Substitutions in a minibinder against a Bacteroidota glycosyltransferase

A tryptophan lies among the hydrophobic side chains beside a strand of the target, a glycosyltransferase from Bacteroidota, where a 69-residue minibinder is modelled. Every structure and binding outcome here comes from computation, not measurement.

Target: MEKTLGLIIIFYNDEHRLNLDAFIKLRNYKKSCSLCLVNNGSDDQTLKRLYELKHLYEDQVGVLDIKKHKPLNAALKAGIRYLKSHKDYQLIGFIDSNDILNFEDFINWVETFSFKESKWKEILMVIDKKSSYMRNLLRNVYSIKDLKTNMEIK

Starting binder: SPIIAFIPADASDAAVDVVVRLYEIRRREGAEGLRRVRALIFAAVENSDYSDAEAVRKLAEIIDEFESQ

The predicted pose of the binder on its target:
Amino acid sequence: MEKTLGLIIIFYNDEHRLNLDAFIKLRNYKKSCSLCLVNNGSDDQTLKRLYELKHLYEDQVGVLDIKKHKPLNAALKAGIRYLKSHKDYQLIGFIDSNDILNFEDFINWVETFSFKESKWKEILMVIDKKSSYMRNLLRNVYSIKDLKTNMEIK
Amino acid sequence: SPIIAFIPADASDAAVDVVVRLYEIRRREGAEGLRRVRALIFAAVENSDYSDAEAVRKLAEIIDEFESQ
Repeated sequence: MEKTLGLIIIFYNDEHRLNLDAFIKLRNYKKSCSLCLVNNGSDDQTLKRLYELKHLYEDQVGVLDIKKHKPLNAALKAGIRYLKSHKDYQLIGFIDSNDILNFEDFINWVETFSFKESKWKEILMVIDKKSSYMRNLLRNVYSIKDLKTNMEIK
Repeated sequence: SPIIAFIPADASDAAVDVVVRLYEIRRREGAEGLRRVRALIFAAVENSDYSDAEAVRKLAEIIDEFESQ
């Protein structure tokens, strides 16, 4: 039984921040997780940039185009539906692109956070359905820095 | 450092809303703000046996109160 992480990154008016060179260096992401790049109703060339990224990465990178800017929760729900229409997932990660200051460091994290290496399985064990549902929901927001540190400890 | 949230794939729309609100608190108020919200939620519901739907509604109410301060 394959268990898959989906990763949703939501973009809005990011055309000048998208560094295609950093994304070209992504070596093993398609073994780690499925990636959904969401254009959240951008006014600039963000969508064009996202399709350029998709062109480089074929089947493991999807682009979802939301024509009109939506609140973050609505954009995320659309991304979740997009991912679930393609595969069964156990866990979905979510990042707002405006929180990514350096895409190269983020891409390196995605490569290092290979979900063949059981890191998302550790997160799934924390999200234990036998525990209080409220407790599981409260533990789901992390900084990337904290996750990176925990990976290196184990 | 960017923030990532993890959501079970079978989460309800209401649960997604709660996770996004926690994400936004973490962004706005840092780890300390998120810790305070978590503490309020744990104190309010520690000994309660809520269904998933009731838990999500109660979480939303507590977050509303936290943000109204």

The binder's strand pairs with target I92 and F94, and its three helices cover the neighbouring surface. All substitutions are in the binder, each made on the running best, initially the starting design.

The first design is P8L + R21A. Strand residue P8 only grazes target Q90, L91, I127 and N140, and first-helix R21 has no lasting contact. In terms of predicted binding, the pair is an improvement and becomes the running best. The pose shifts, L8 rests against target L124 and M125, and binder F6 reaches target W120, while A21 stays out of contact. Leucine probably suits both the strand and this greasy patch better than proline, though its effect is not isolated.

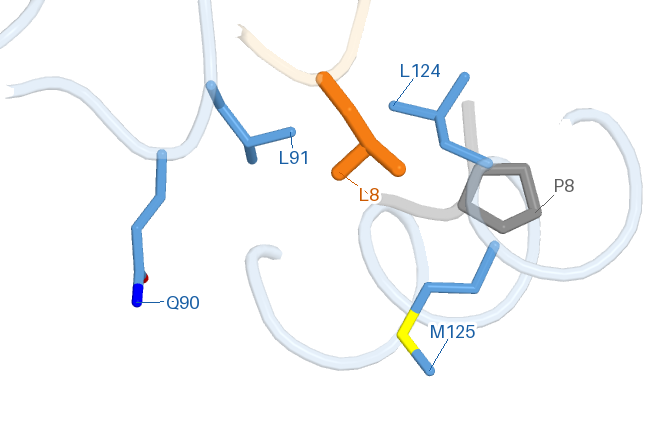
P8L near target Q90, L91, L124 and M125, with the old binder overlaid on the new pose, the old side chain gray, the new orange and the target blue. Here and below, any dashes link polar atoms that lie close in one sampled model; the text counts only contacts that most of the models share.

Next is F6W + I62R. Strand residue F6 lies against target G93, W109, F113 and W120, and third-helix I62 against target I123 and I127. The pair has a neutral influence on predicted binding and is not kept. W6 meets target I92, G93 and F113, while R62 retains isoleucine's partners and adds target W120. Another aromatic ring and arginine's aliphatic stem may preserve enough packing.

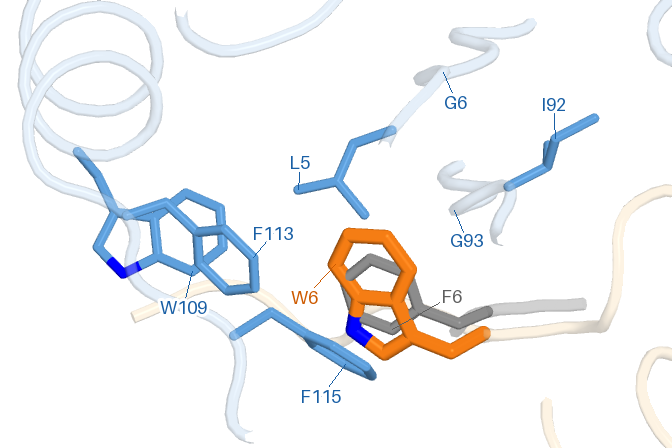
F6W among target I92, G93, W109 and F113.

V56L lengthens a third-helix residue touching target Y133. The variant is predicted to bind on par with the running best, which stays. Leucine touches the same tyrosine, so its extra carbon apparently adds little.

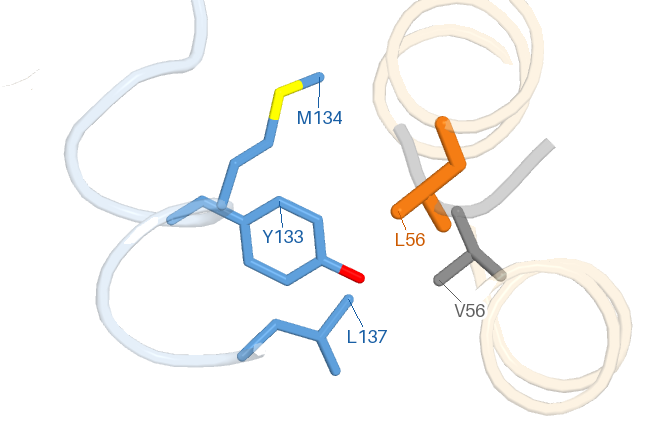
V56L beside target Y133, M134 and L137.

L40N puts an amide in the second helix, where leucine meets target V141. For predicted binding, this is neither a gain nor a loss, and it is dropped. Asparagine still meets V141, suggesting that this contact does not require a hydrophobic side chain.

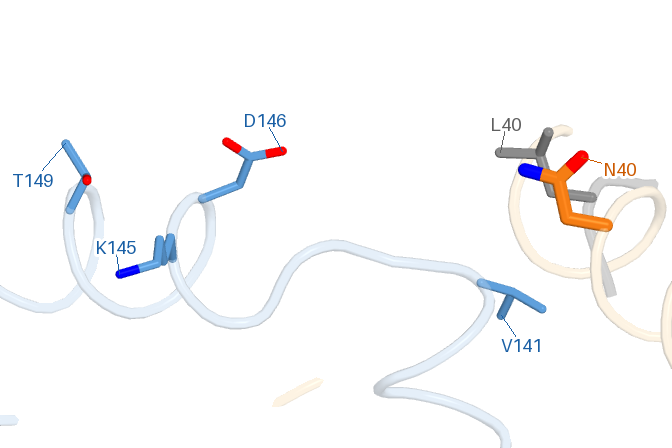
L40N near target V141, K145 and D146.

D52W replaces a loop aspartate that forms a salt bridge with target K130, touches target Y133 and makes a backbone hydrogen bond to it. The substitution disfavors binding in the prediction. Tryptophan lies against target Y133 and L137 but loses both polar interactions, which the added surface probably cannot repay.

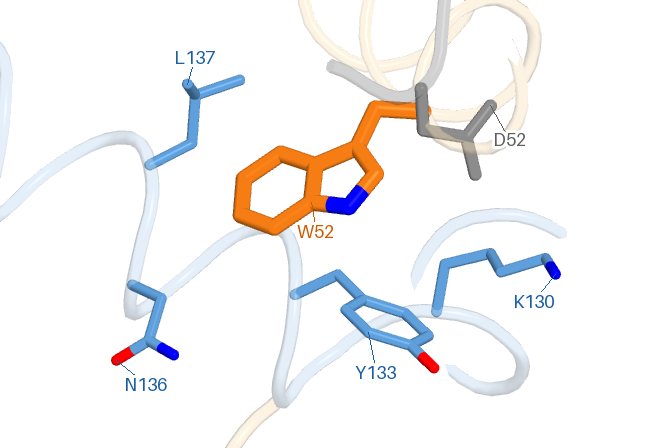
D52W beside target K130, Y133 and L137.

In E24M + L59A, first-helix E24 starts against target L72 and third-helix L59 against target M134. The variant is predicted to bind more weakly than the running best. M24 moves to target L147 and N150, A59 still touches M134, and binder D52 loses target Y133. Alanine may leave the third helix poorly supported, but either substitution could be responsible.

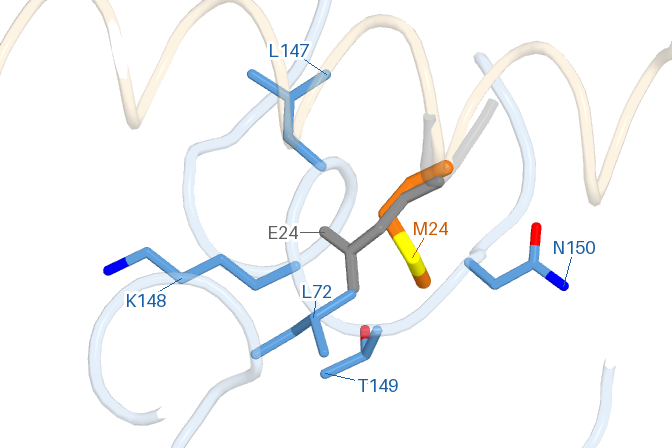
E24M near target L72, L147 and N150.

A14T enlarges a first-helix residue facing target S131 and R135. In terms of predicted binding, it leaves things level and is not kept. Threonine has the same neighbours, and its hydroxyl finds no hydrogen bond with them.

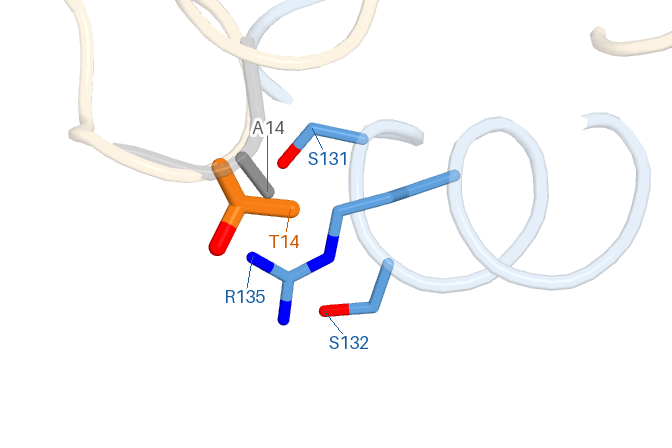
A14T beside target S131, S132 and R135.

F6M + I7Y alters adjacent strand residues. F6 sits in the target's aromatic cluster, while I7 touches target I80 and pairs with the backbone of target I92. The combination strongly disfavors predicted binding. M6 keeps target W109 and F113 but loses G93 and W120. Y7 retains the backbone bond yet leaves I80 for target residues including F113 and W120. The lost ring, the bulky tyrosine or both probably disrupt the strand's fit.

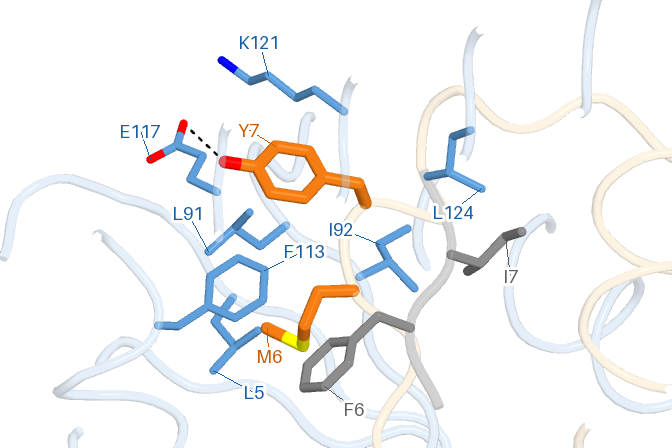
F6M + I7Y near target L91, I92, F113 and E117, with the old binder overlaid on the new pose.

F6A + D17L cuts back the same phenylalanine and replaces a first-helix aspartate that hydrogen-bonds to target N73 and forms salt bridges with target K77, R135 and R139. The variant is expected to bind far more weakly than the running best. No reliable pose emerges, so new contacts cannot be read. Emptying a hydrophobic pocket and removing a charge from basic surroundings are both plausible causes.

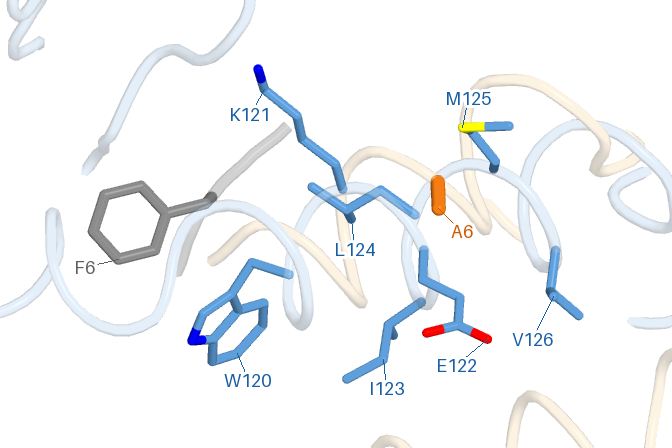
F6A near target W120, I123 and L124, with the variant overlaid on the earlier pose.

A14D + Y23V changes the first helix. A14 faces target S131 and R135, while Y23 touches target L72 and F94 and hydrogen-bonds to target D99 and the D96 backbone. In predicted binding, the pair is neither a gain nor a loss, and is set aside. D14 gains a hydrogen bond to target S132 and a salt bridge with R135, whereas V23 keeps only F94. These effects may cancel, or both may be small.

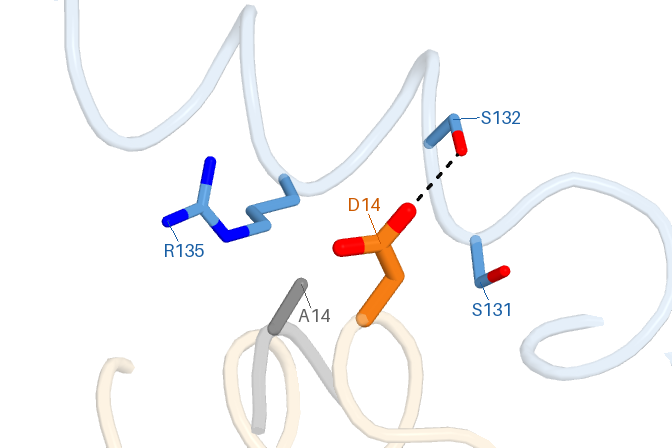
A14D beside target S131, S132 and R135.

D13W adds bulk at the start of the first helix, where aspartate touches target K77. Its influence on predicted binding is neutral, and it is dropped. Tryptophan spreads over target K77, I80 and R81, but the contacts do not explain why this brings no benefit.

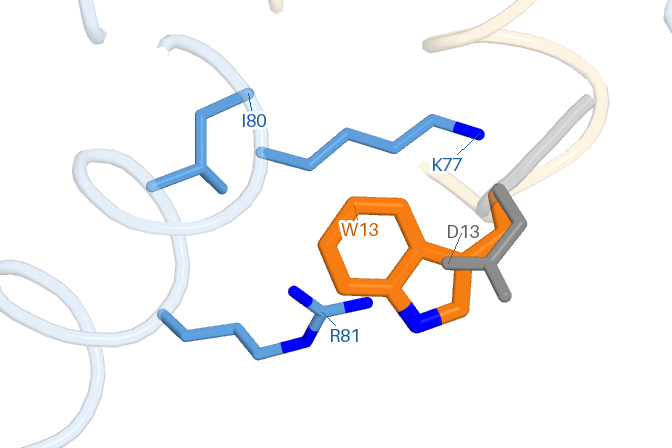
D13W against target K77, I80 and R81.

E24Q removes the charge from the residue touching target L72. The variant is expected to match the running best, which is retained. Glutamine keeps that contact, so the charge seems unimportant.

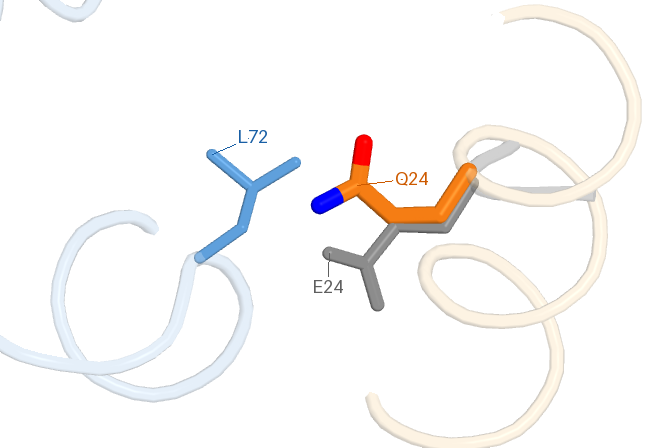
E24Q beside target L72.

A55W enlarges a third-helix alanine lying against target K130 and Y133. In terms of predicted binding, it is a step backward. Tryptophan has the same partners, but binder D52 loses its salt bridge with K130 and second-helix contacts rearrange. The ring probably crowds a close fit.

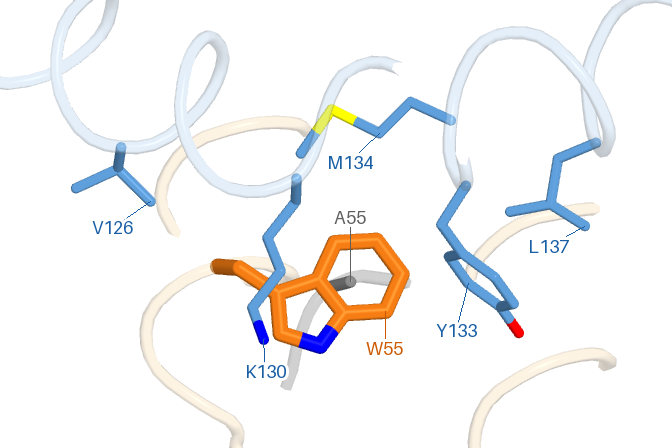
A55W near target V126, K130, Y133 and M134.

L8P + I41G restores the strand's proline, where leucine touches target L124 and M125, and removes a second-helix side chain touching target L137. The pair disfavors predicted binding. P8 keeps only L124, and G41 hardly reaches target L137 and V141. Both shed hydrophobic surface and may destabilize the local backbone, so the cost cannot be assigned to one.

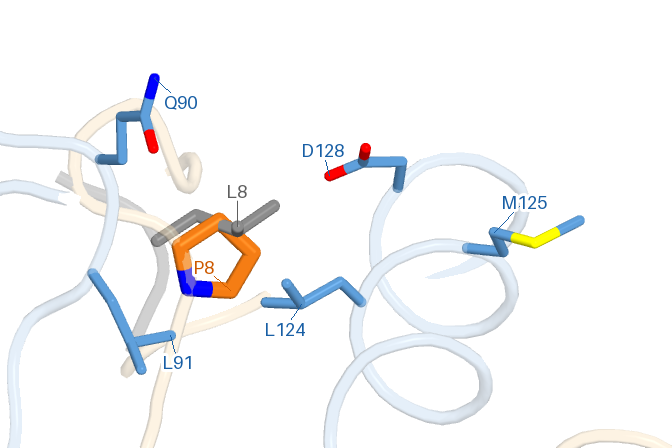
L8P near target L91, L124 and M125.

I4F changes the loop residue just before the strand, which touches target F106 and W109. The variant is predicted to bind more strongly and becomes the running best. F4 lies against target W109 and T112, while binder A5 gains target W120 and binder F6 gains target K116. The broad ring probably fits this aromatic surface better and helps seat the strand.

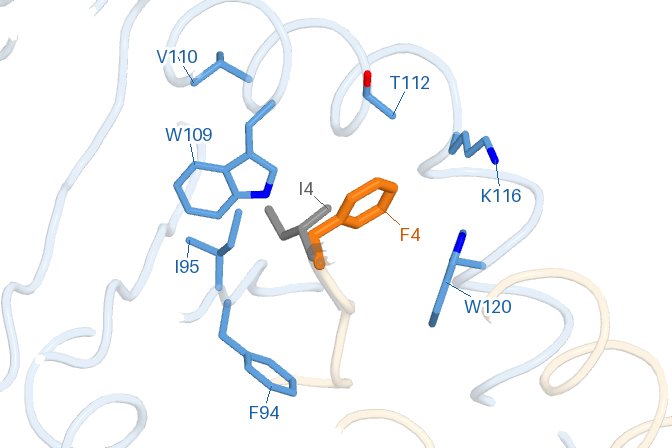
I4F near target W109, T112 and W120.

In L40R + Y50L, second-helix L40 touches target V141, and loop residue Y50 only brushes target Y133. For predicted binding, the pair is a large step backward. Neither new residue holds a contact, the pose shifts, and binder A5 and F6 lose their newly gained partners. Since asparagine is tolerated at 40, arginine's length or charge, or the loss of tyrosine, is a likelier cause than polarity alone.

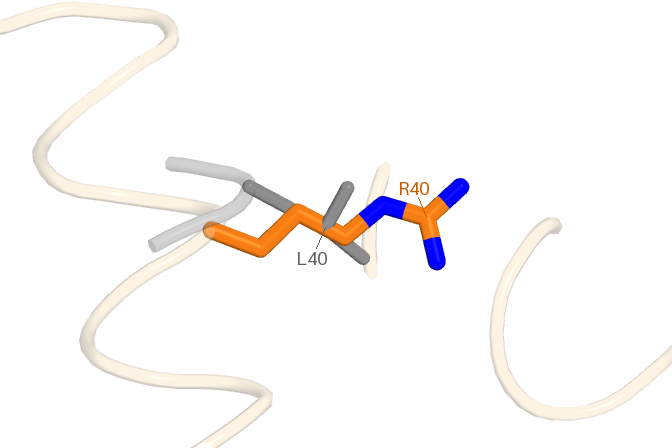
L40R, with the old binder overlaid on the new pose and no target residue close enough to draw.

The best design overall carries I4F + P8L + R21A. It is predicted to bind better than the start, with a confidently modelled interface.

Final binder: SPIFAFILADASDAAVDVVVALYEIRRREGAEGLRRVRALIFAAVENSDYSDAEAVRKLAEIIDEFESQ

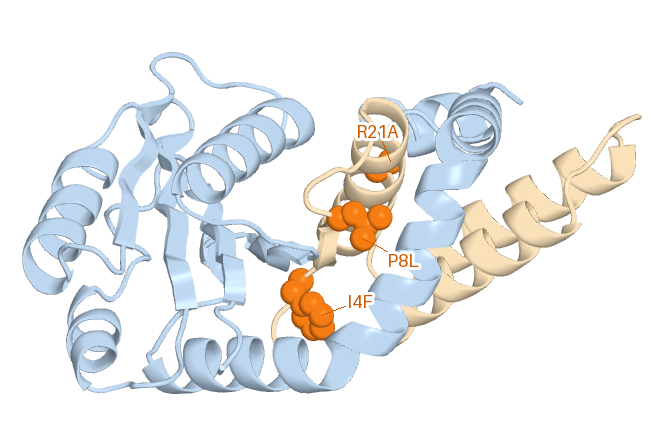
The final complex, with the target pale blue, the binder pale orange and the side chains changed from the start as orange spheres.

The predictions favor a binder strand paired with target I92 and F94 and lined with hydrophobic side chains. Phenylalanine at binder position 4, against target W109, has the clearest support. Combined substitutions also point to an aromatic at 6 near target F113, isoleucine at 7 against target I80, and leucine at 8 against target L124 and M125.

Beyond the strand, the predictions favor aspartate at binder 52 beside target K130, a small residue at 55 and, less certainly, aspartate at 17 facing target R135 and R139. Binder positions 13, 14 and 56 tolerate larger residues without predicted gain. Tryptophan at 52 or 55 is best avoided, as, more tentatively, are proline at 8, arginine at 40 and shrinking the hydrophobic residues at 6, 41 and 59.